# A minibinder against a halobacterial PemK-like toxin

The target is a PemK-like, MazF-like toxin of a type II toxin-antitoxin system from Halobacteria.

Target sequence: MSDHNFDHERGEVVWYPALFADYDRPFLIVSTDDHPFYRDEYVALSITTTDLEASIRIGEDDWVIGELPKESHVKPWNPAIVKADEILSVAGAVTTDLVDRAVDDLASICGRGPEYER

Starting binder: QRERIERASFLLTATDGDGNEVKVLIRLRREGDEIEVKIMLLIKKPGSSTTKVKPYQYVFPDEDEAFEFLKENLAKLIEELGLTNVEVTELAQ

Predicted starting complex, target first:
Amino acid sequence: MSDHNFDHERGEVVWYPALFADYDRPFLIVSTDDHPFYRDEYVALSITTTDLEASIRIGEDDWVIGELPKESHVKPWNPAIVKADEILSVAGAVTTDLVDRAVDDLASICGRGPEYER
Amino acid sequence: QRERIERASFLLTATDGDGNEVKVLIRLRREGDEIEVKIMLLIKKPGSSTTKVKPYQYVFPDEDEAFEFLKENLAKLIEELGLTNVEVTELAQ
Repeated sequence: MSDHNFDHERGEVVWYPALFADYDRPFLIVSTDDHPFYRDEYVALSITTTDLEASIRIGEDDWVIGELPKESHVKPWNPAIVKADEILSVAGAVTTDLVDRAVDDLASICGRGPEYER
Repeated sequence: QRERIERASFLLTATDGDGNEVKVLIRLRREGDEIEVKIMLLIKKPGSSTTKVKPYQYVFPDEDEAFEFLKENLAKLIEELGLTNVEVTELAQ
């Protein structure tokens, strides 16, 4: 019996299969247990080794535990749905400050409030 | 009267008897009347490129059982691995 009972949490970096390719990619989980399908799905942001403009570098001090093989960057503009039963493994966990910054950047990109209320 | 814990996180850092870096991330969360404890363990050999974090998850009927489990199993881990320079830090949520 495949058992994916582990509750992943905000700040975890997980390995996940890519939708249209034969390779795995890391994702930063940003959702909390307030997610309506918590334990079955998570909201996550993709991670790349490319230093793209607007990406957030995951520095050595941003890891609480674990690491990625190469210097990596969170892409706040690239949210995804991560299914719990497709998570391959946990790479580690990052600080709350890093997650908060990434979520703030996503929210800013989506636009809210004064920018569109004028 | 005991204060009811909703969430808590702790990071243990240490060195084992072989000189490996050891980290244990412990997260407790109340779920209804139960306490969920998630543990992430890393043992990293100096100079290695990477090792996987090993996750564990447990459910206890109350805080007393969860903390007794943690007390007993952390003490066992310290003794069995010969941990030195042990530091435990409570993390902000």

All structures and binding effects described here are computed predictions, not laboratory measurements.

## The binder's sheet and the target surface beneath it

Two changes are made to the binder: T51→A and Q57→M. The predicted outcome for binding is essentially no change. In the binder's fourth strand, methionine lies against target F6 and D7 as glutamine did, but cannot hydrogen-bond to the D7 backbone. Loop residue 51 gives up a marginal contact with target E67, and binder K38 loses its salt bridge to target E9. These losses appear tolerable, and the starting design remains the parent, the best design so far on which each variant is built.

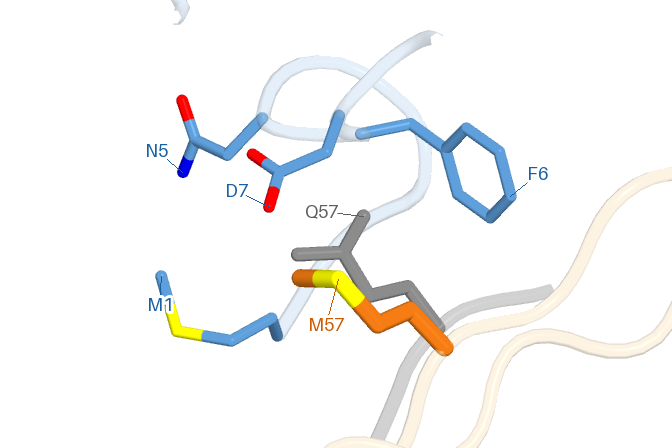
Q57→M near target N5, F6 and D7, with the old side chain gray, the new one orange and target residues blue. In every panel, a dashed line is a polar contact in that particular model; the description keeps to bonds found in a majority of the models.

Should L25→K be adopted, the target is predicted to be held far more weakly. L25, in the second strand, rests on target V64 and I65, and with lysine there the complex cannot be modelled reliably. The likely cause is the cost of burying a charge against two hydrocarbon side chains.

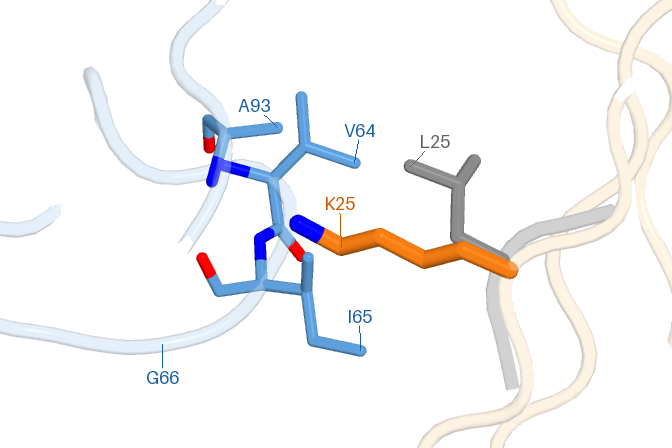
L25→K, laid onto the parent's pose, near target V64, I65, G66 and A93.

The computed grip of the M40→H variant loosens. In the third strand, methionine reaches target E12, I65 and V90. Histidine keeps E12 and meets F6, but leaves I65 and V90. A rigid, polar ring seems poorly suited to this largely nonpolar site.

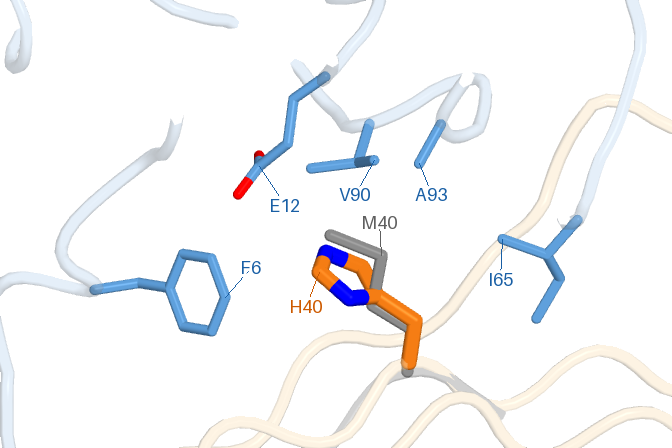
M40→H among target F6, E12, I65, V90 and A93.

Here K44→A is examined. Predicted binding is practically unaffected by it. Alanine removes the third strand's salt bridge to target E67, which suggests that this ion pair is worth little more than the interactions with water it replaces. The parent stands.

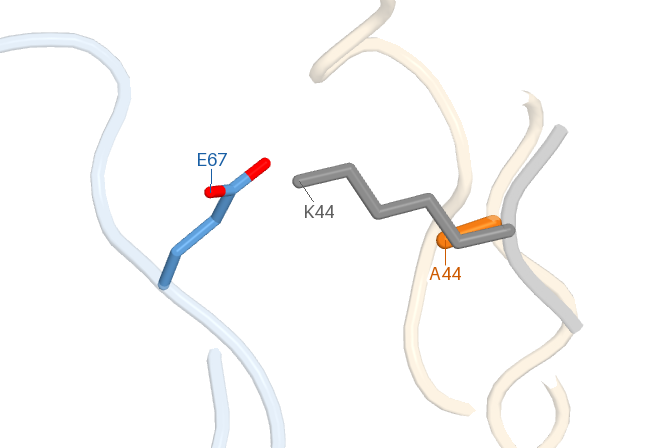
K44→A beside target E67.

The next variant combines K23→S and K38→Y, and the predicted outcome is a decline. In the parent, K23 lies against target I65, while K38 hydrogen-bonds to the backbone of target D7 and pairs with E9. Serine is much shorter than lysine and tyrosine is uncharged, but the variant yields no dependable structure, and neither substitution can be singled out.

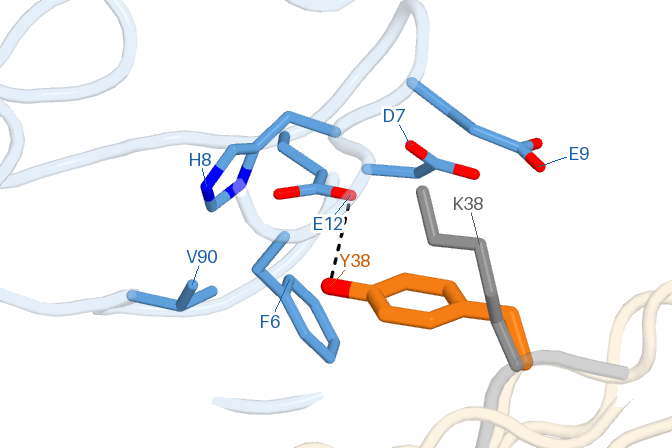
K38→Y near target F6, D7, E9 and E12.

With M40→L, the target is expected to be held more tightly. Leucine keeps target I65 and V90, adds F6 and lets go of the charged E12. Histidine also reached F6, so the advantage probably lies in engaging all three hydrophobic residues with one nonpolar side chain. This variant becomes the parent.

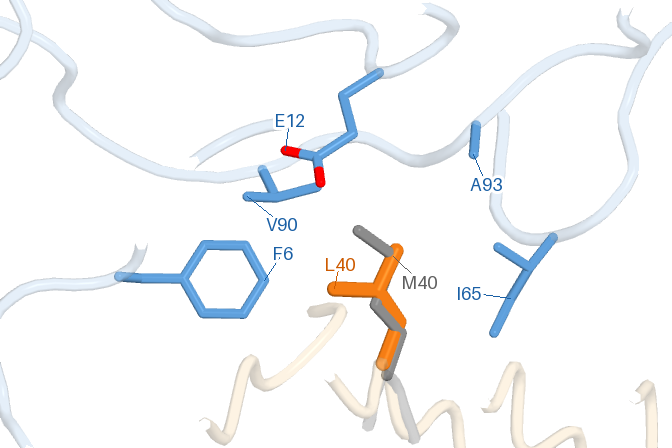
M40→L among target F6, E12, I65, V90 and A93.

## The charged flank and the neighboring loops

The modelled grip of the variant carrying L11→W, R27→I and L91→Y loosens. Tryptophan in the first strand touches target V64 as leucine did, and loop tyrosine 91 gains V64 and a hydrogen bond to the backbone of target V94. However, isoleucine in the second strand cannot form R27's salt bridges to target E9 and E12, and binder L40 leaves target V90. These losses may outweigh the gains.

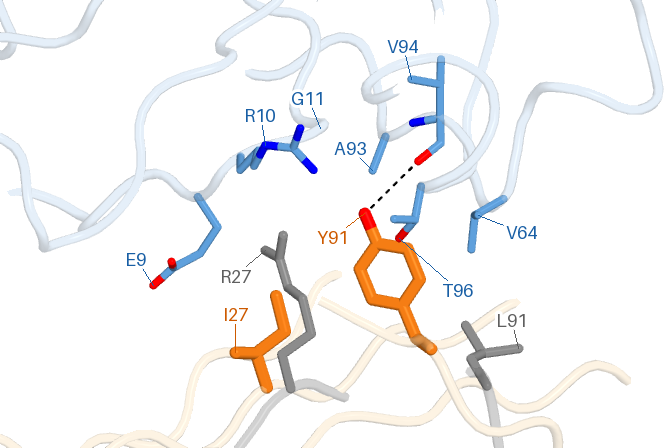
L91→Y and R27→I, with target E9, V64, V94 and T96.

Here R27→K, K44→F and T51→L are examined together. Predicted binding is greatly diminished, and the binder's placement becomes uncertain. Lysine keeps the charge that faced target E9 and E12 but lacks arginine's broad hydrogen-bonding head. The other substitutions put bulky nonpolar groups near target E67. Either effect could be responsible.

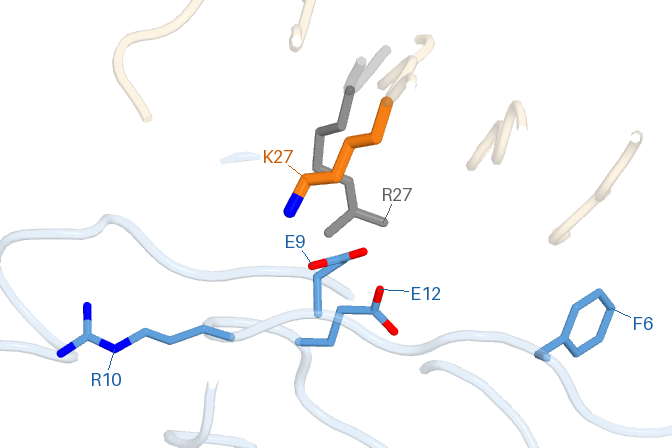
R27→K near target F6, E9, R10 and E12.

Three changes are made to the binder: E31→M, S48→Y and Q57→K. The computed outcome is a decline. Methionine in the second strand trades a salt bridge with target R39 for simple contact, and loop tyrosine 48 only grazes target E67, as serine did. K57 replaces glutamine's hydrogen bonds to target D7 with a salt bridge and bonds to the N5 backbone, but brings its charge near R39. A less favorable environment for R39 is one plausible explanation.

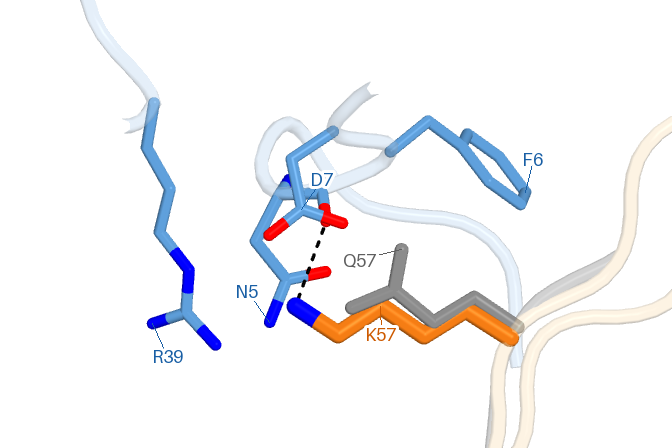
Q57→K with target N5, F6, D7 and R39.

Should R29→S, L41→M and V53→T be adopted, the target is expected to be held much more weakly. Serine is too short to keep R29's salt bridge from the second strand to target D33, or its hydrogen bond to Y38. Residue 41 stays at the margin of target I65, while loop threonine 53 gains I65 and a hydrogen bond to the target V90 backbone. The loss at 29 is the most visible, though its effect is not isolated.

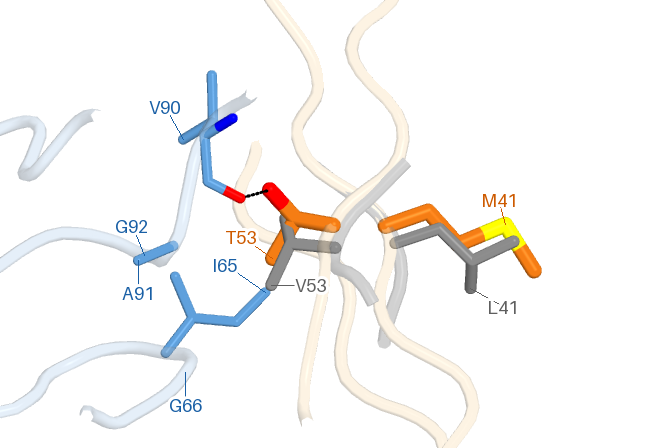
V53→T and L41→M near target I65, G66, V90, A91 and G92.

The predicted grip of the Y58→W variant neither tightens nor loosens. Neither ring makes lasting contact with the target from this fourth-strand position, so the added surface presumably goes unused. The parent is unchanged.

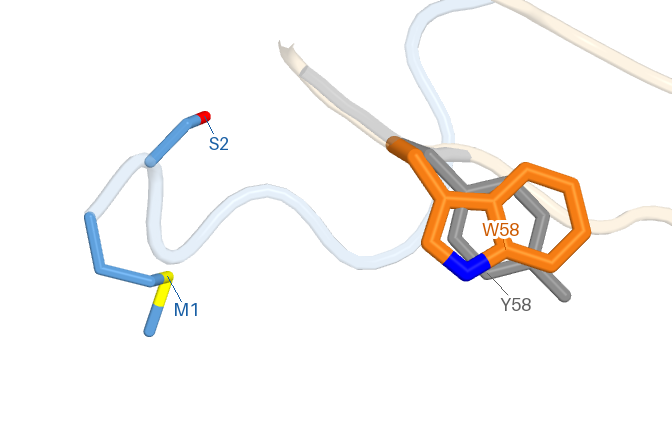
Y58→W with target M1 and S2.

Here L42→H is examined. Computed binding is about the same, and the substitution is not kept. Histidine in the third strand retains target I65 and adds G66, while binder K44 settles against target E67. Unlike position 40, this site accepts a polar ring, perhaps because it borders the target's backbone and an acidic side chain.

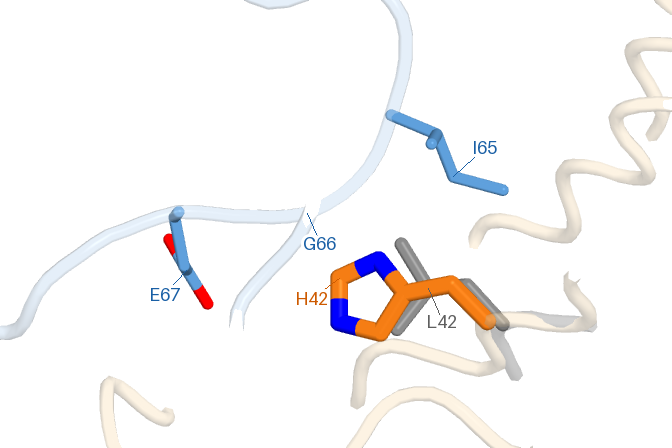
L42→H beside target I65, G66 and E67.

The substitutions L11→I and Q57→Y are made together. The predicted outcome is a decline. Isoleucine still meets target V64. Tyrosine keeps target F6 but loses contact with D7, and binder R27 loses its salt bridge to target E9. Since M57 shed a hydrogen bond to D7 without evident cost, lost hydrogen bonding at 57 is unlikely to be the whole explanation.

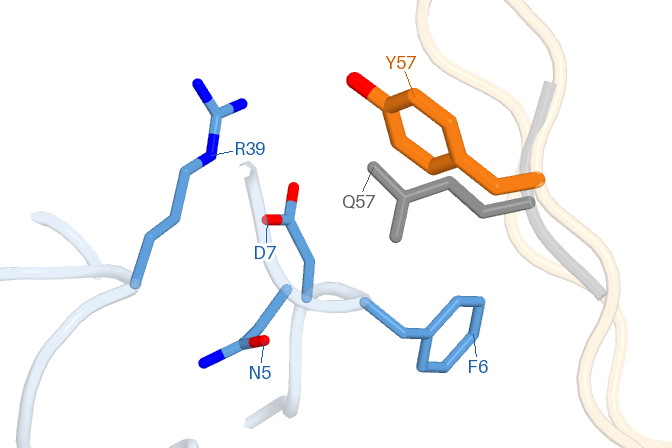
Q57→Y with target N5, F6, D7 and R39.

With T51→V, L70→F and I78→L, the target is expected to be held about equally tightly. Valine makes closer contact with target E67, though it offers the carboxylate no polar partner. Positions 70 and 78 lie in the binder's helix, out of contact with the target. None of the three is carried forward.

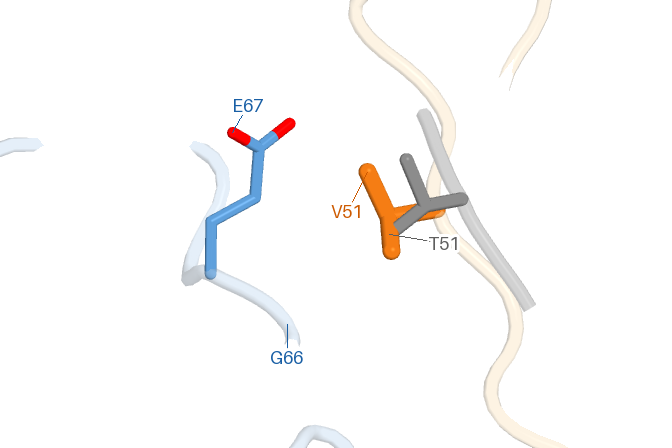
T51→V beside target G66 and E67.

The computed grip of the variant with R29→K, L42→H and T51→A tightens. Lysine preserves the salt bridge to target D33 and the hydrogen bond to Y38, although it sits near target R39. H42 again spans target I65 and G66, and A51 only brushes E67. The latter two substitutions appeared earlier in neutral variants, which points to K29 or to the combination, but the contacts do not clearly explain the gain. This variant becomes the parent.

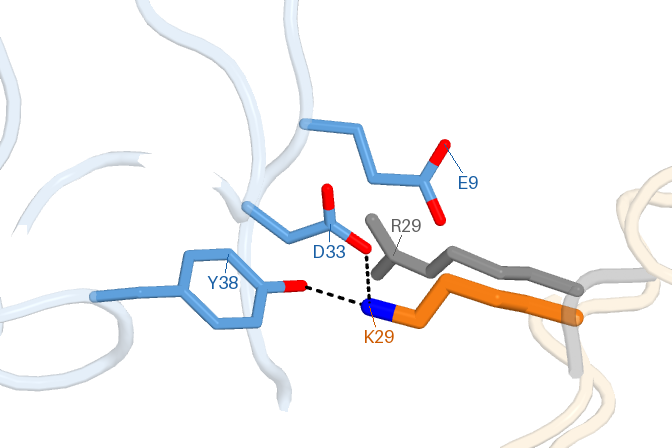
R29→K with target E9, D33 and Y38.

## The third strand and its surroundings

Here I39→M, L41→I and P55→Q are examined. Predicted binding is sharply diminished. Residues 39 and 41 lose their faint contacts with target F6 and I65, respectively, while Q55 in the fourth strand still touches F6. Binder K38 and L40 both leave F6, and R27 loses its salt bridge to target E9. Because side chains alternate along a strand, 39 and 41 probably face the binder's core, where changes could displace their target-facing neighbors.

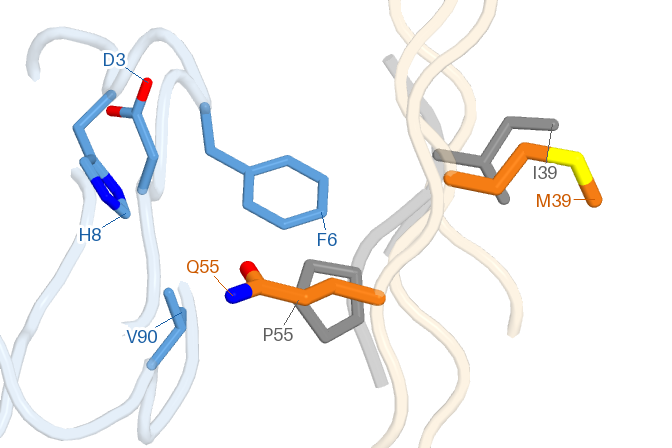
P55→Q and I39→M near target D3, F6, H8 and V90.

Two changes are made to the binder: E36→V and T89→V. The predicted outcome is no appreciable change, and the parent stays. E36, in the third strand, pairs with target R39 but also lies near the acidic D7 and E9, so valine removes attraction and repulsion that may roughly cancel. Position 89, in the fifth strand, has no lasting target contact with either residue.

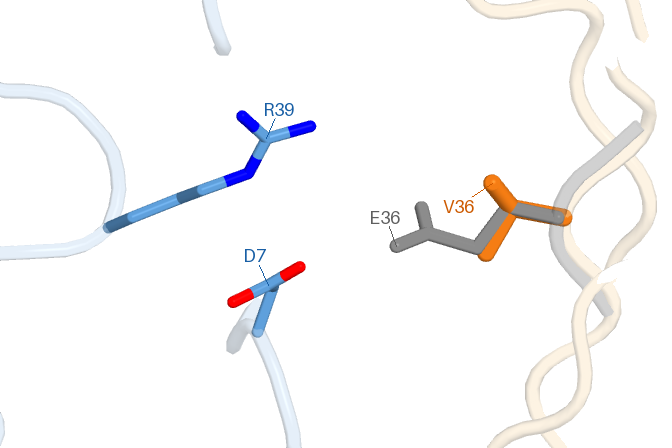
E36→V between target D7 and R39.

Should R7→I, K29→L and L41→W be adopted, the target is predicted to be held far more weakly. The first strand loses R7's salt bridges to target E9 and D33, and residue 29 loses its links to D33 and Y38. Binder R4 moves in on those residues, apparently without compensating. Stripping positive charge from an acidic patch is a likely cause. However, W41 makes no steady target contact and may disturb the fold, and every variant altering L41 has fared much worse.

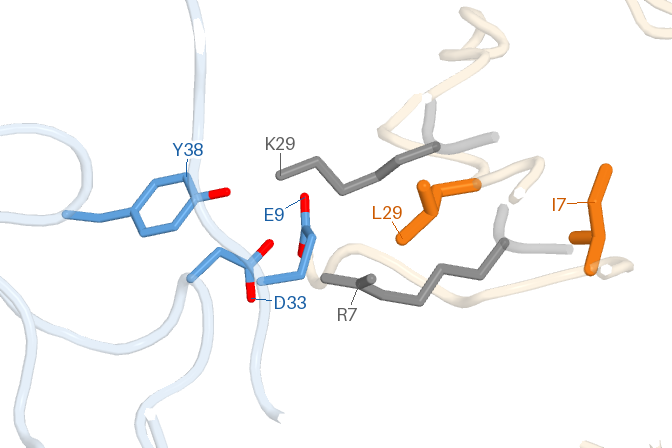
K29→L and R7→I with target E9, D33 and Y38.

The modelled grip of the variant with S48→A and V53→I tightens. Both positions lie in the loop after the third strand. Alanine gives up a faint contact with target E67, while isoleucine extends valine's contacts with target V90 and A91 to I65 and G92. Binder H42 now hydrogen-bonds to target E67, and binder T50 rests on E67 and P69. Fuller nonpolar packing at 53 is the likeliest reason, although it is not tested alone. Both substitutions are kept.

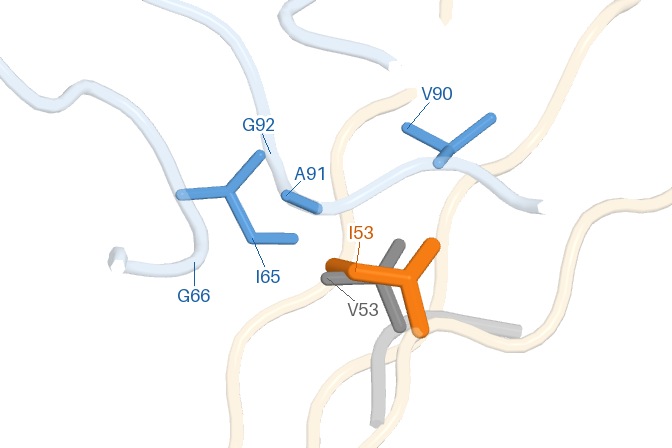
V53→I among target I65, G66, V90, A91 and G92.

## What the target asks of a binder

This last variant is the best overall, with a confidently modelled interface and far better predicted binding than the start. It carries R29→K, M40→L, L42→H, S48→A, T51→A and V53→I.

Final binder: QRERIERASFLLTATDGDGNEVKVLIRLKREGDEIEVKILLHIKKPGASTAKIKPYQYVFPDEDEAFEFLKENLAKLIEELGLTNVEVTELAQ

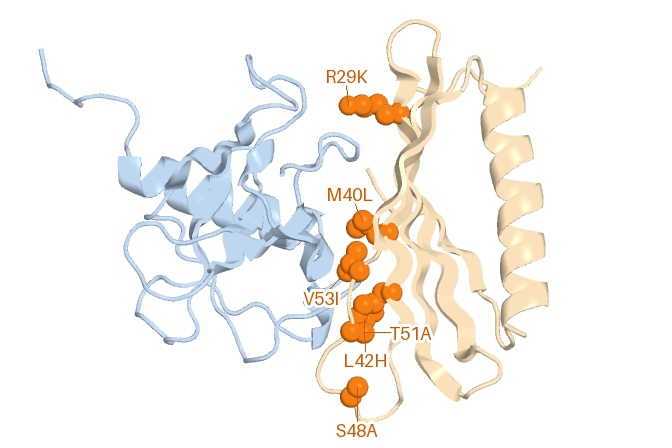
The final complex, with the target pale blue, the binder pale orange and side chains that differ from the start as orange spheres.

The predictions favor aliphatic side chains over the target's hydrophobic surface: leucine at binder position 25 against V64 and I65, leucine at 40 against F6, I65 and V90, and probably isoleucine at 53 against I65 and V90 to G92. The evidence is firmest at 25 and 40, where single substitutions isolate the effect.

Beside that surface, they favor long, positive side chains facing target D7, E9, E12 and D33, supplied by binder R7, R27, K29 and K38, though this rests on combined substitutions. Glutamine at 57 suits target F6 and D7, and histidine at 42 suits the rim by G66 and E67. The salt bridges of binder E36 and K44 appear dispensable.

The predictions argue against a charge at 25, a polar ring at 40, removing positive charge opposite the acidic patch and, more tentatively, disturbing L41.